# Recognizing an acidic β-sheet surface on a DUF296 domain-containing protein

An exposed sheet rich in carboxylates poses a problem of compensation: a partner that covers it must replace the water it displaces while fitting the nonpolar side chains in between. Such a surface, on a DUF296 domain-containing protein from Pseudonocardiaceae, was the site for a 75-residue helical minibinder.

Target sequence: MLVQVERLSRTPDDVTLVTLRTPIGTVSACWAGNLEAAAGEHHVEWELDEEFRWGSNCLPVAVEEPCLRQDEHAVFCRGRLGLTGIEAAQPFAHLELADAVIDLGHVDALPPGMAGAWVEVHLGPEKITIYPYQL

Starting binder: QPLSKAERREARREIRTAVHEILEEFRPVRLARASSSGAGRAFDDDLHRGIRRALRKLYIPLLHIYYNLYYDRRQ

Structure prediction before any mutation:
């Protein structure tokens, strides 16, 4: 995904957050790249460092449109759910977020037949890492 | 037993390293040593962009295959 990286800030925990302007919304996330080269346009990959559970932080949505948004507590990512190994006991999941594809690992308690469904996941911005030299 | 968050993070790091090594083989600077013309440099840039685009599409399938291999190594 091509994003505009703006404003670096440090949290009390020495985490470097950036503001990302993307085609589908503006959010904060952790920057994994060179701090001196952070400002500007980057192709980035997303890493969501969270355990996802259906009905908790992974929820079905009626809106079939990619979106990134943030409130005071969390970043919300809306996209299409994809599954790998759907006949396995615990399939791996990914989120199709516009032109990006994001690994979700396993989604705990995922109902059957959810491949291709539109979902929204949420997590703190400090649990999101972006890599500027990625695919 | 599912992979832990830490095990998935390590697997992602390993795949990211492998992908970076592939892209380094096709960097325009490295390819330009084999070409002396401006047309060759434009082609090398297009090739690098094309390979990056392809790897972007394959990242998740490759990662999920690698999770299974990582699981087997855990045993």
């Amino acid at each position: 995904m091509l994003v505009q990286v703006e404003r670096l800030s440090r949290t009390p925990d020495d985490v470097t957050l950036v503001t990302l302007r993307t085609p589908i919304g503006t959010v904060s996330a952790c920057w994994a790249g060179n701090l001196e080269a952070a400002a500007g346009e980057h192709h980035v990959e997303w890493e969501l460092d969270e355990e996802f559970r259906w009905g908790s932080n992974c929820l079905p949505v009626a809106v079939e449109e990619p979106c990134l948004r943030q409130d005071e507590h969390a970043v919300f990512c809306r996209g299409r759910l994809g599954l790998t190994g759907i006949e396995a006991a615990q399939p791996f999941a990914h989120l199709e977020l516009a032109d990006a594809v994001i690994d979700l690992g396993h989604v705990d308690a995922l109902p059957p037949g959810m491949a291709g469904a539109w979902v929204e996941v949420h997590l703190g911005p400090e649990k999101i890492t972006i890599y500027p030299y990625q695919l | 037993q599912p992979l832990s968050k830490a095990e998935r993070r390590e697997a992602r790091r390993e795949i990211r390293t492998a992908v970076h090594e592939i892209l380094e083989e096709f960097r325009p600077v490295r390819l330009a040593r084999a070409s002396s013309s401006g047309a060759g440099r434009a082609f090398d840039d297009d090739l690098h962009r094309g390979i990056r685009r392809a790897l972007r599409k394959l990242y998740i399938p490759l990662l999920h295959i690698y999770y299974n291999l990582y699981y087997d190594r855990r045993q």

All structures and outcomes were computed, and none was tested by experiment.

In the starting model, the binder's first helix offered arginines to the target's Glu47, Asp49, Glu51 and Asp103, while its second lay across the target's Phe92 and Val101 to Asp103. Each variant was made from the reference, the best design up to that point. Substituted positions always belong to the binder.

## L23M and Y67K

Carrying L23M and Y67K, the binder was predicted to bind more weakly than the reference. Leu23 had only grazed the target's Leu135, but Tyr67 had rested on the target's Phe92 and hydrogen-bonded to Asp103. The variant could not be placed reliably, perhaps because lysine lacked the ring.

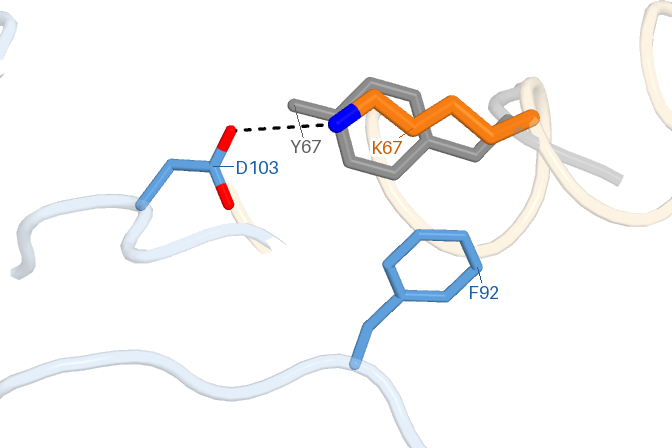
Y67K beside the target's Phe92 and Asp103, with the old side chain gray, the new one orange and target residues blue. Here and below, any dashes link polar atoms that lie close in one sampled model; the text goes by what most predictions agree on, which may be fewer bonds.

## K5R and I60V

With K5R and I60V introduced, predicted binding improved, and this variant became the reference. Lys5 had lain along the target's Asp49 to Glu51. Arg5 added a salt bridge and a backbone hydrogen bond to Asp49, despite approaching the target's like-charged Lys127. The smaller Val60 still covered the target's Val101 to Asp103 but left His94, and the binder's Tyr59 reached the target's Glu45. Either substitution could have been responsible.

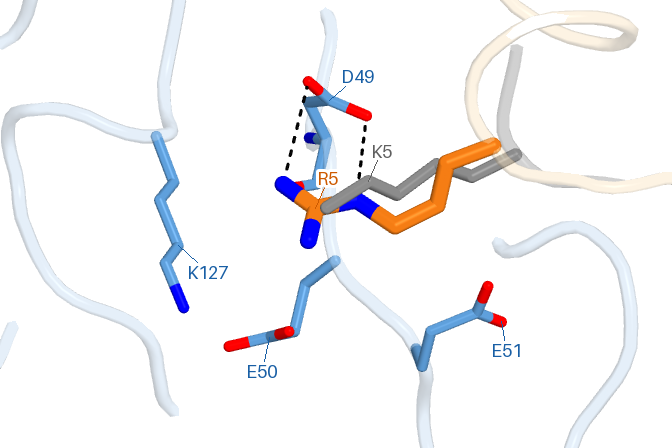
K5R with the target's Asp49, Glu50, Glu51 and Lys127.

## R27L and R53H

Once R27L and R53H were introduced, the design became a weaker binder in prediction, with no dependable placement. Arg27 had merely brushed the target's Leu135 and Arg53 had no lasting partner, so the contacts did not explain the loss.

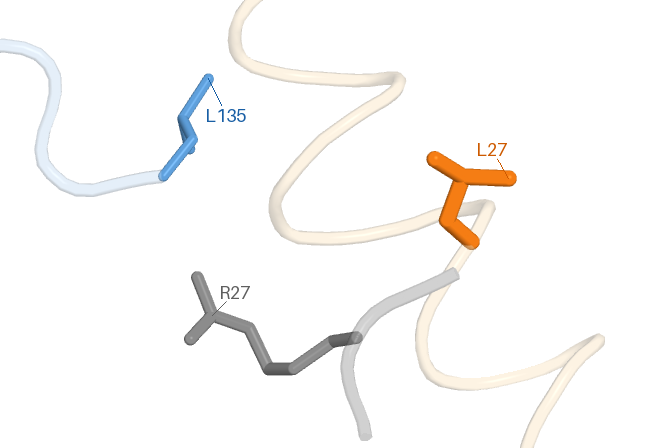
R27L near the target's Leu135, with the variant laid onto the earlier design's pose.

## R56N and Y67M

The R56N, Y67M variant was expected to be less able to bind, and its position was uncertain. Arg56, on the second helix, had hydrogen-bonded to the target's His43 and touched Tyr133. Asparagine may have been too short, or methionine a poor replacement for the ring against the target's Phe92.

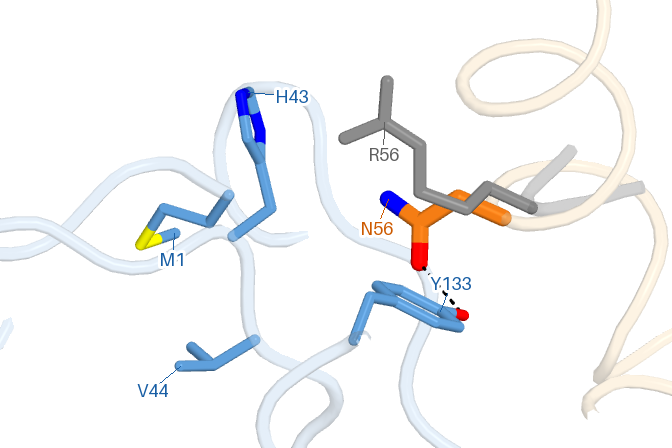
R56N with the target's Met1, His43, Val44 and Tyr133.

## R8L and Y59W

For R8L with Y59W, computed binding was about as strong as that of the reference, which was retained. Position 8 traded a salt bridge to the target's Glu51 for packing on Gly105, and the binder's Leu3 gained a backbone hydrogen bond to the target's His106. Trp59 hydrogen-bonded to the target's Glu45, which tyrosine had simply touched. Gains and losses may have cancelled.

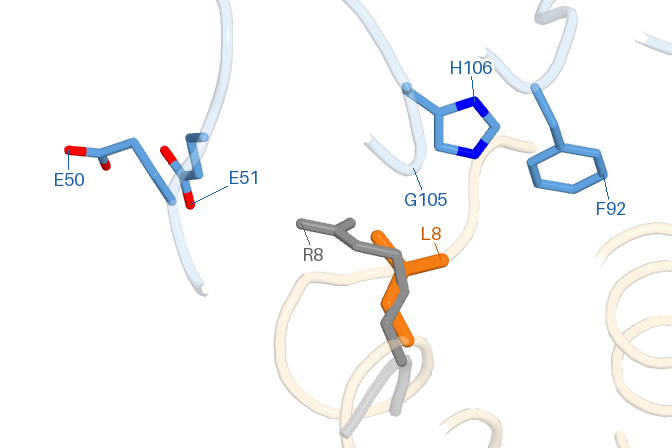
R8L with the target's Glu50, Glu51, Phe92, Gly105 and His106.

## P2K, I15A and Y59R

Carrying P2K, I15A and Y59R, the binder formed a far weaker predicted interaction and had no settled position. Pro2 had touched the target's Gln90 and His106, and Tyr59 its Glu45. Ile15 had no steady partner, although alanine there might have disturbed the binder's own packing.

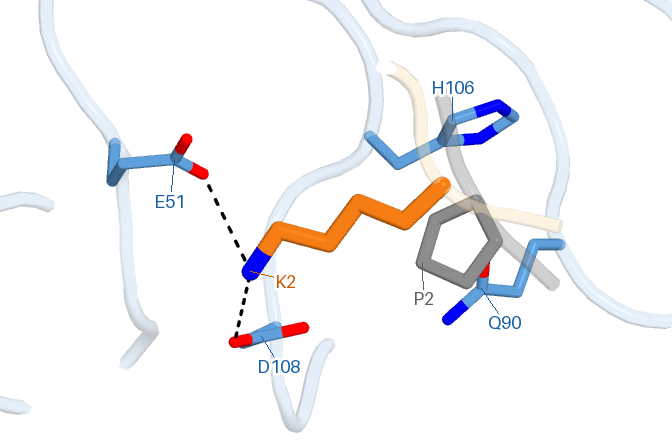
P2K with the target's Glu51, Gln90, His106 and Asp108.

## R8K and Y59R

With R8K and Y59R, predicted binding weakened sharply, leaving no trustworthy complex. Lysine preserved the charge that had paired with the target's Glu51, and arginine might have seemed suited to its Glu45. Y59R had now featured in two large losses, suggesting that charge could not replace the ring.

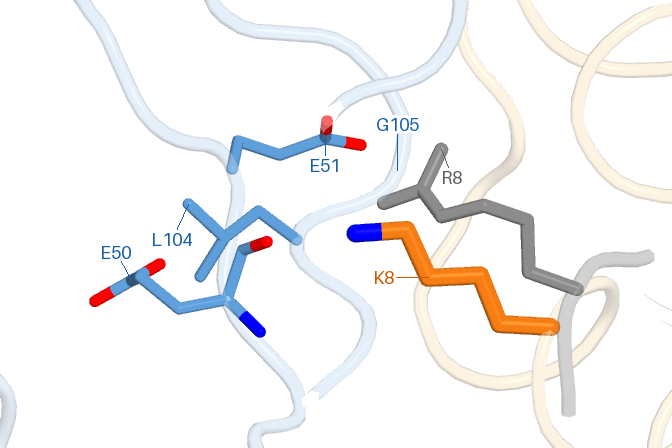
R8K with the target's Glu50, Glu51, Leu104 and Gly105, the variant laid onto the earlier design's pose.

## R8L and R52Y

Once R8L and R52Y were introduced, the design became a much tighter binder in the model, and the new reference. Leu8 again settled on the target's Gly105, where the absence of a side chain leaves room for close approach, and the bond from Leu3 to the target's His106 returned. Arg52 had engaged the target's terminal Leu135. Tyr52 spread across the target's His43, Tyr133 and Leu135 and hydrogen-bonded to His43. Since R8L had brought no net gain alongside Y59W, tyrosine plausibly contributed much, though it was never tried alone.

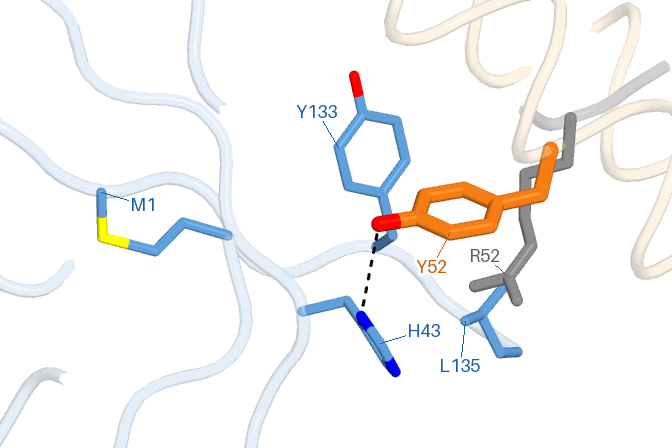
R52Y with the target's Met1, His43, Tyr133 and Leu135.

## R5Q and V60M

The R5Q, V60M variant was predicted to be far less able to bind, and could not be positioned with confidence. Glutamine removed the charge paired with the target's Asp49. Methionine put a longer, unbranched chain where valine had sat on the target's Val101 and Asp103, possibly crowding the sheet.

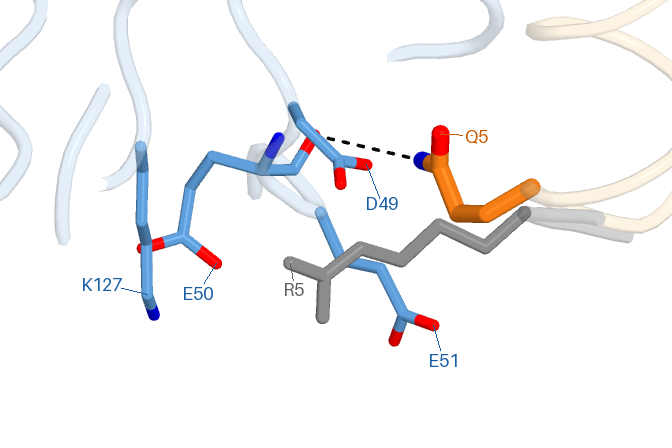
R5Q with the target's Asp49, Glu50, Glu51 and Lys127.

## R12M and L63M

For R12M with L63M, computed binding fell far below that of the reference, and no reliable arrangement emerged. Arg12 had touched the target's Glu47, bonded to the Leu48 backbone and formed a salt bridge with Asp103, against which the binder's Leu63 also lay. Methionine could not supply those polar bonds, a likely cause of the loss.

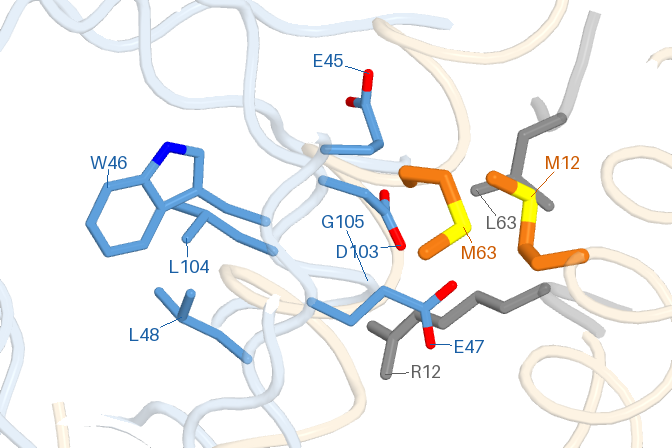
R12M and L63M with the target's Glu45 to Leu48 and Asp103 to Gly105, the variant laid onto the earlier design's pose.

## R27L and R56N

Carrying R27L and R56N, the binder made a weaker predicted interaction. In this reference, Arg27 bonded to the backbone of the target's Gln134 and Arg56 formed a salt bridge with its Asp99. Leu27 had no steady partner, while Asn56 bonded instead to the backbone of the target's Met1. The binder's Tyr52, Tyr59 and Tyr71 also lost hydrogen bonds, which new packing elsewhere apparently did not offset.

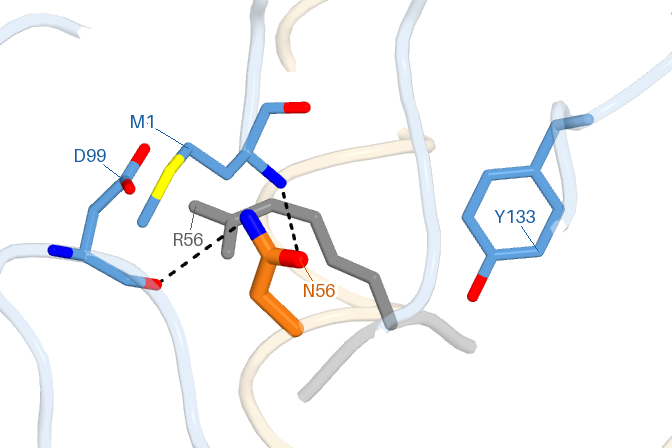
R56N with the target's Met1, Asp99 and Tyr133.

## Y67F and Y71L

With Y67F and Y71L, predicted binding stayed about the same, and the reference stood. Both new side chains still touched the target's Phe92, although the hydrogen bonds from Tyr67 to its Asp103 and from Tyr71 to its His106 disappeared. Set beside the lysine and methionine variants, this suggested that the ring at position 67 mattered more than the hydroxyl.

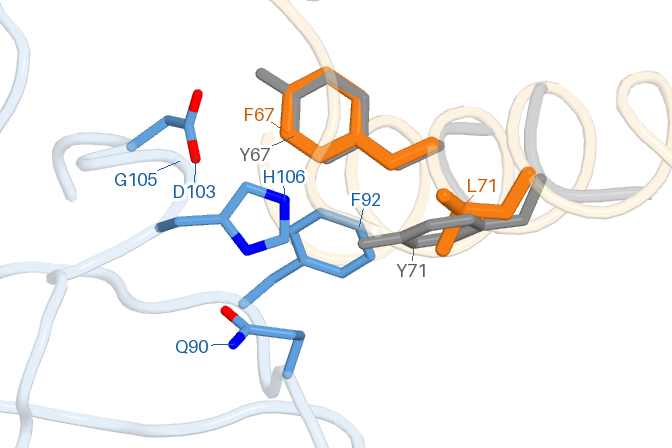
Y67F and Y71L with the target's Gln90, Phe92, Asp103, Gly105 and His106.

## L8M, R16M and R56S

Once L8M, R16M and R56S were introduced, the design became a far weaker binder in prediction, with its placement unresolved. Leu8 had covered the target's Gly105, while Arg16 and Arg56 had paired with its Glu47 and Asp99. Removing both charges probably outweighed the milder change at position 8.

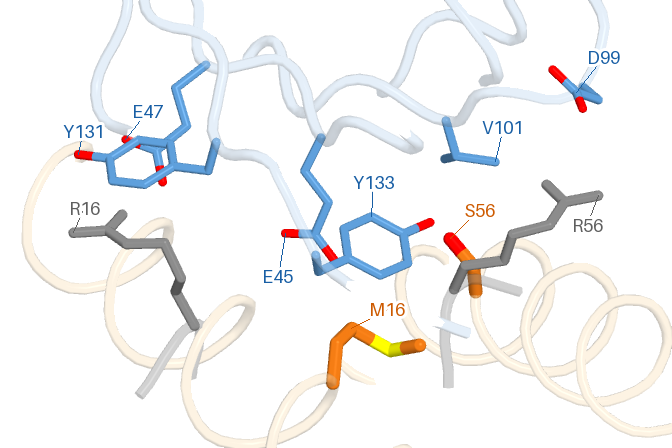
R56S and R16M with the target's Glu45, Glu47, Asp99, Val101, Tyr131 and Tyr133.

## L8G and Y59E

The L8G, Y59E variant was expected to be much less able to bind, and yielded no credible complex. Glycine removed the side chain facing the target's Gly105 and may have loosened the helix. Tyr59 had touched the target's Glu45 and bonded to Glu47, both of which would be expected to repel glutamate.

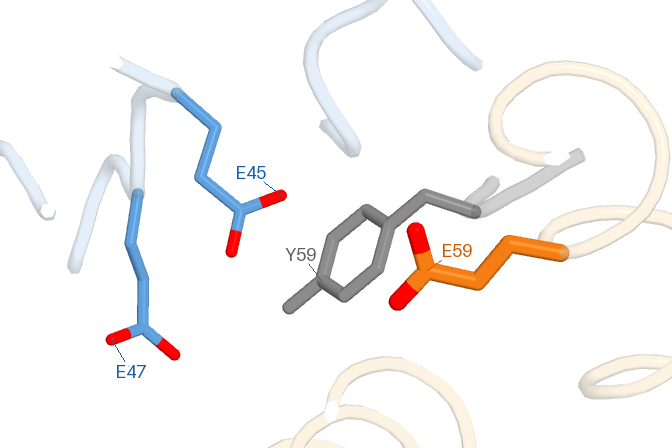
Y59E with the target's Glu45 and Glu47.

## S37G, L63I and N68A

For S37G, L63I and N68A together, computed binding was stronger, and the variant became the reference. Loop position 37 had no steady target contact before or after, Ile63 touched the target's Asp103 more lightly than leucine had, and position 68 still only skimmed its Phe92. Some packing was lost elsewhere, so the contacts did not account for the gain.

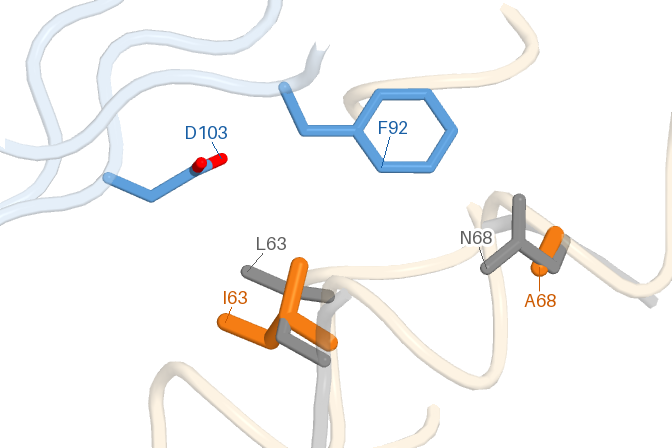
L63I and N68A with the target's Phe92 and Asp103.

## L8R, R27L and P28R

Carrying L8R, R27L and P28R, the binder made a far weaker predicted interaction. Arg8 recovered the salt bridge to the target's Glu51, but the binder's Pro2 and Leu3 lost their contacts with the target's His106. Leu27 gave up the bond to the target's Gln134, and position 28 remained without a partner. The restored ion pair was evidently insufficient compensation.

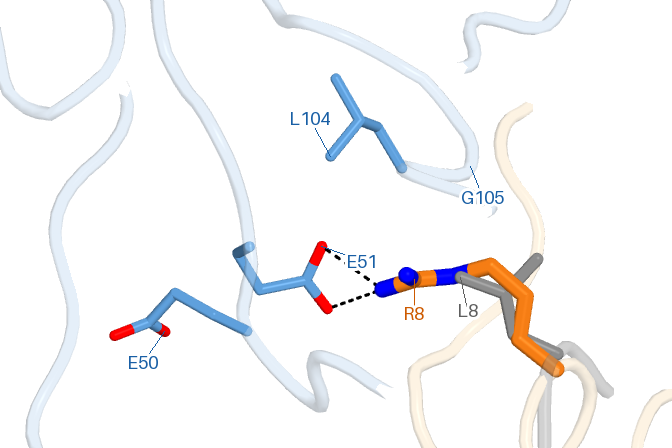
L8R with the target's Glu50, Glu51, Leu104 and Gly105.

## R12T, V60W and I63R

With R12T, V60W and I63R, predicted binding weakened greatly and the binder's position became uncertain. Threonine removed the charge paired with the target's Asp103, and arginine at nearby position 63 apparently could not make up for it. Tryptophan was probably too bulky for valine's place over the target's Val101 to Asp103.

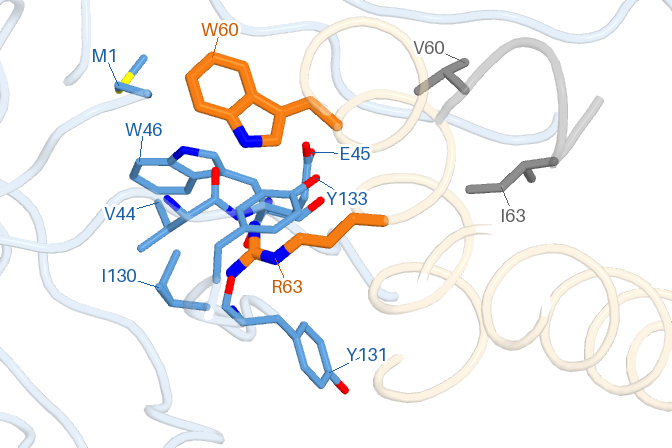
V60W and I63R with the target's Met1, Val44 to Trp46, Ile130, Tyr131 and Tyr133, the variant laid onto the earlier design's pose.

## The resulting design

The best design carried K5R, R8L, S37G, R52Y, I60V, L63I and N68A. Its interface was modelled with confidence, and it was predicted to bind far better than the starting binder.

Final binder: QPLSRAELREARREIRTAVHEILEEFRPVRLARASSGGAGRAFDDDLHRGIYRALRKLYVPLIHIYYALYYDRRQ

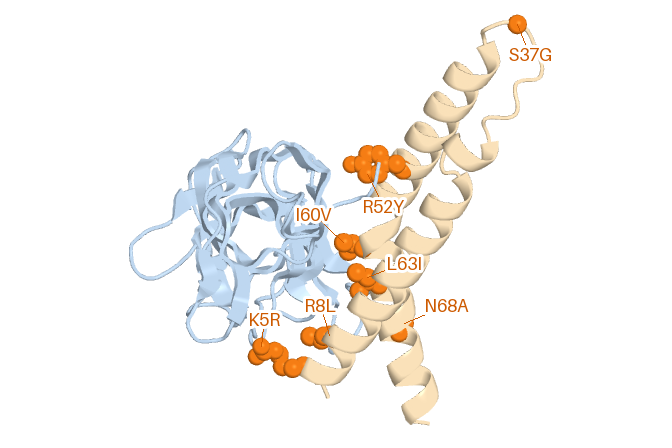
The final complex, with the target pale blue, the binder pale orange and side chains that differ from the start as orange spheres.

## What the target asked of a binder

The predictions favored arginines at binder positions 5, 9, 12, 16 and 56, meeting the target's Asp49, Asp103, Glu47 and Asp99, and at 27, reaching its Gln134 backbone. Between these they favored close fit: leucine at 8 over the target's Gly105, compact valine at 60, and histidine at 64 bonding to the target's Thr84 and Asp103. Aromatic rings suited positions 52, 59 and 67, facing the target's His43 and Tyr133, Glu45, and Phe92 respectively.

Predicted binding suffered in variants that neutralized the arginines at 5, 12, 16, 27 or 56, put either charge at 59, replaced valine at 60 with methionine or tryptophan, or removed the ring at 67. Because substitutions always came in groups, these preferences remained inferences.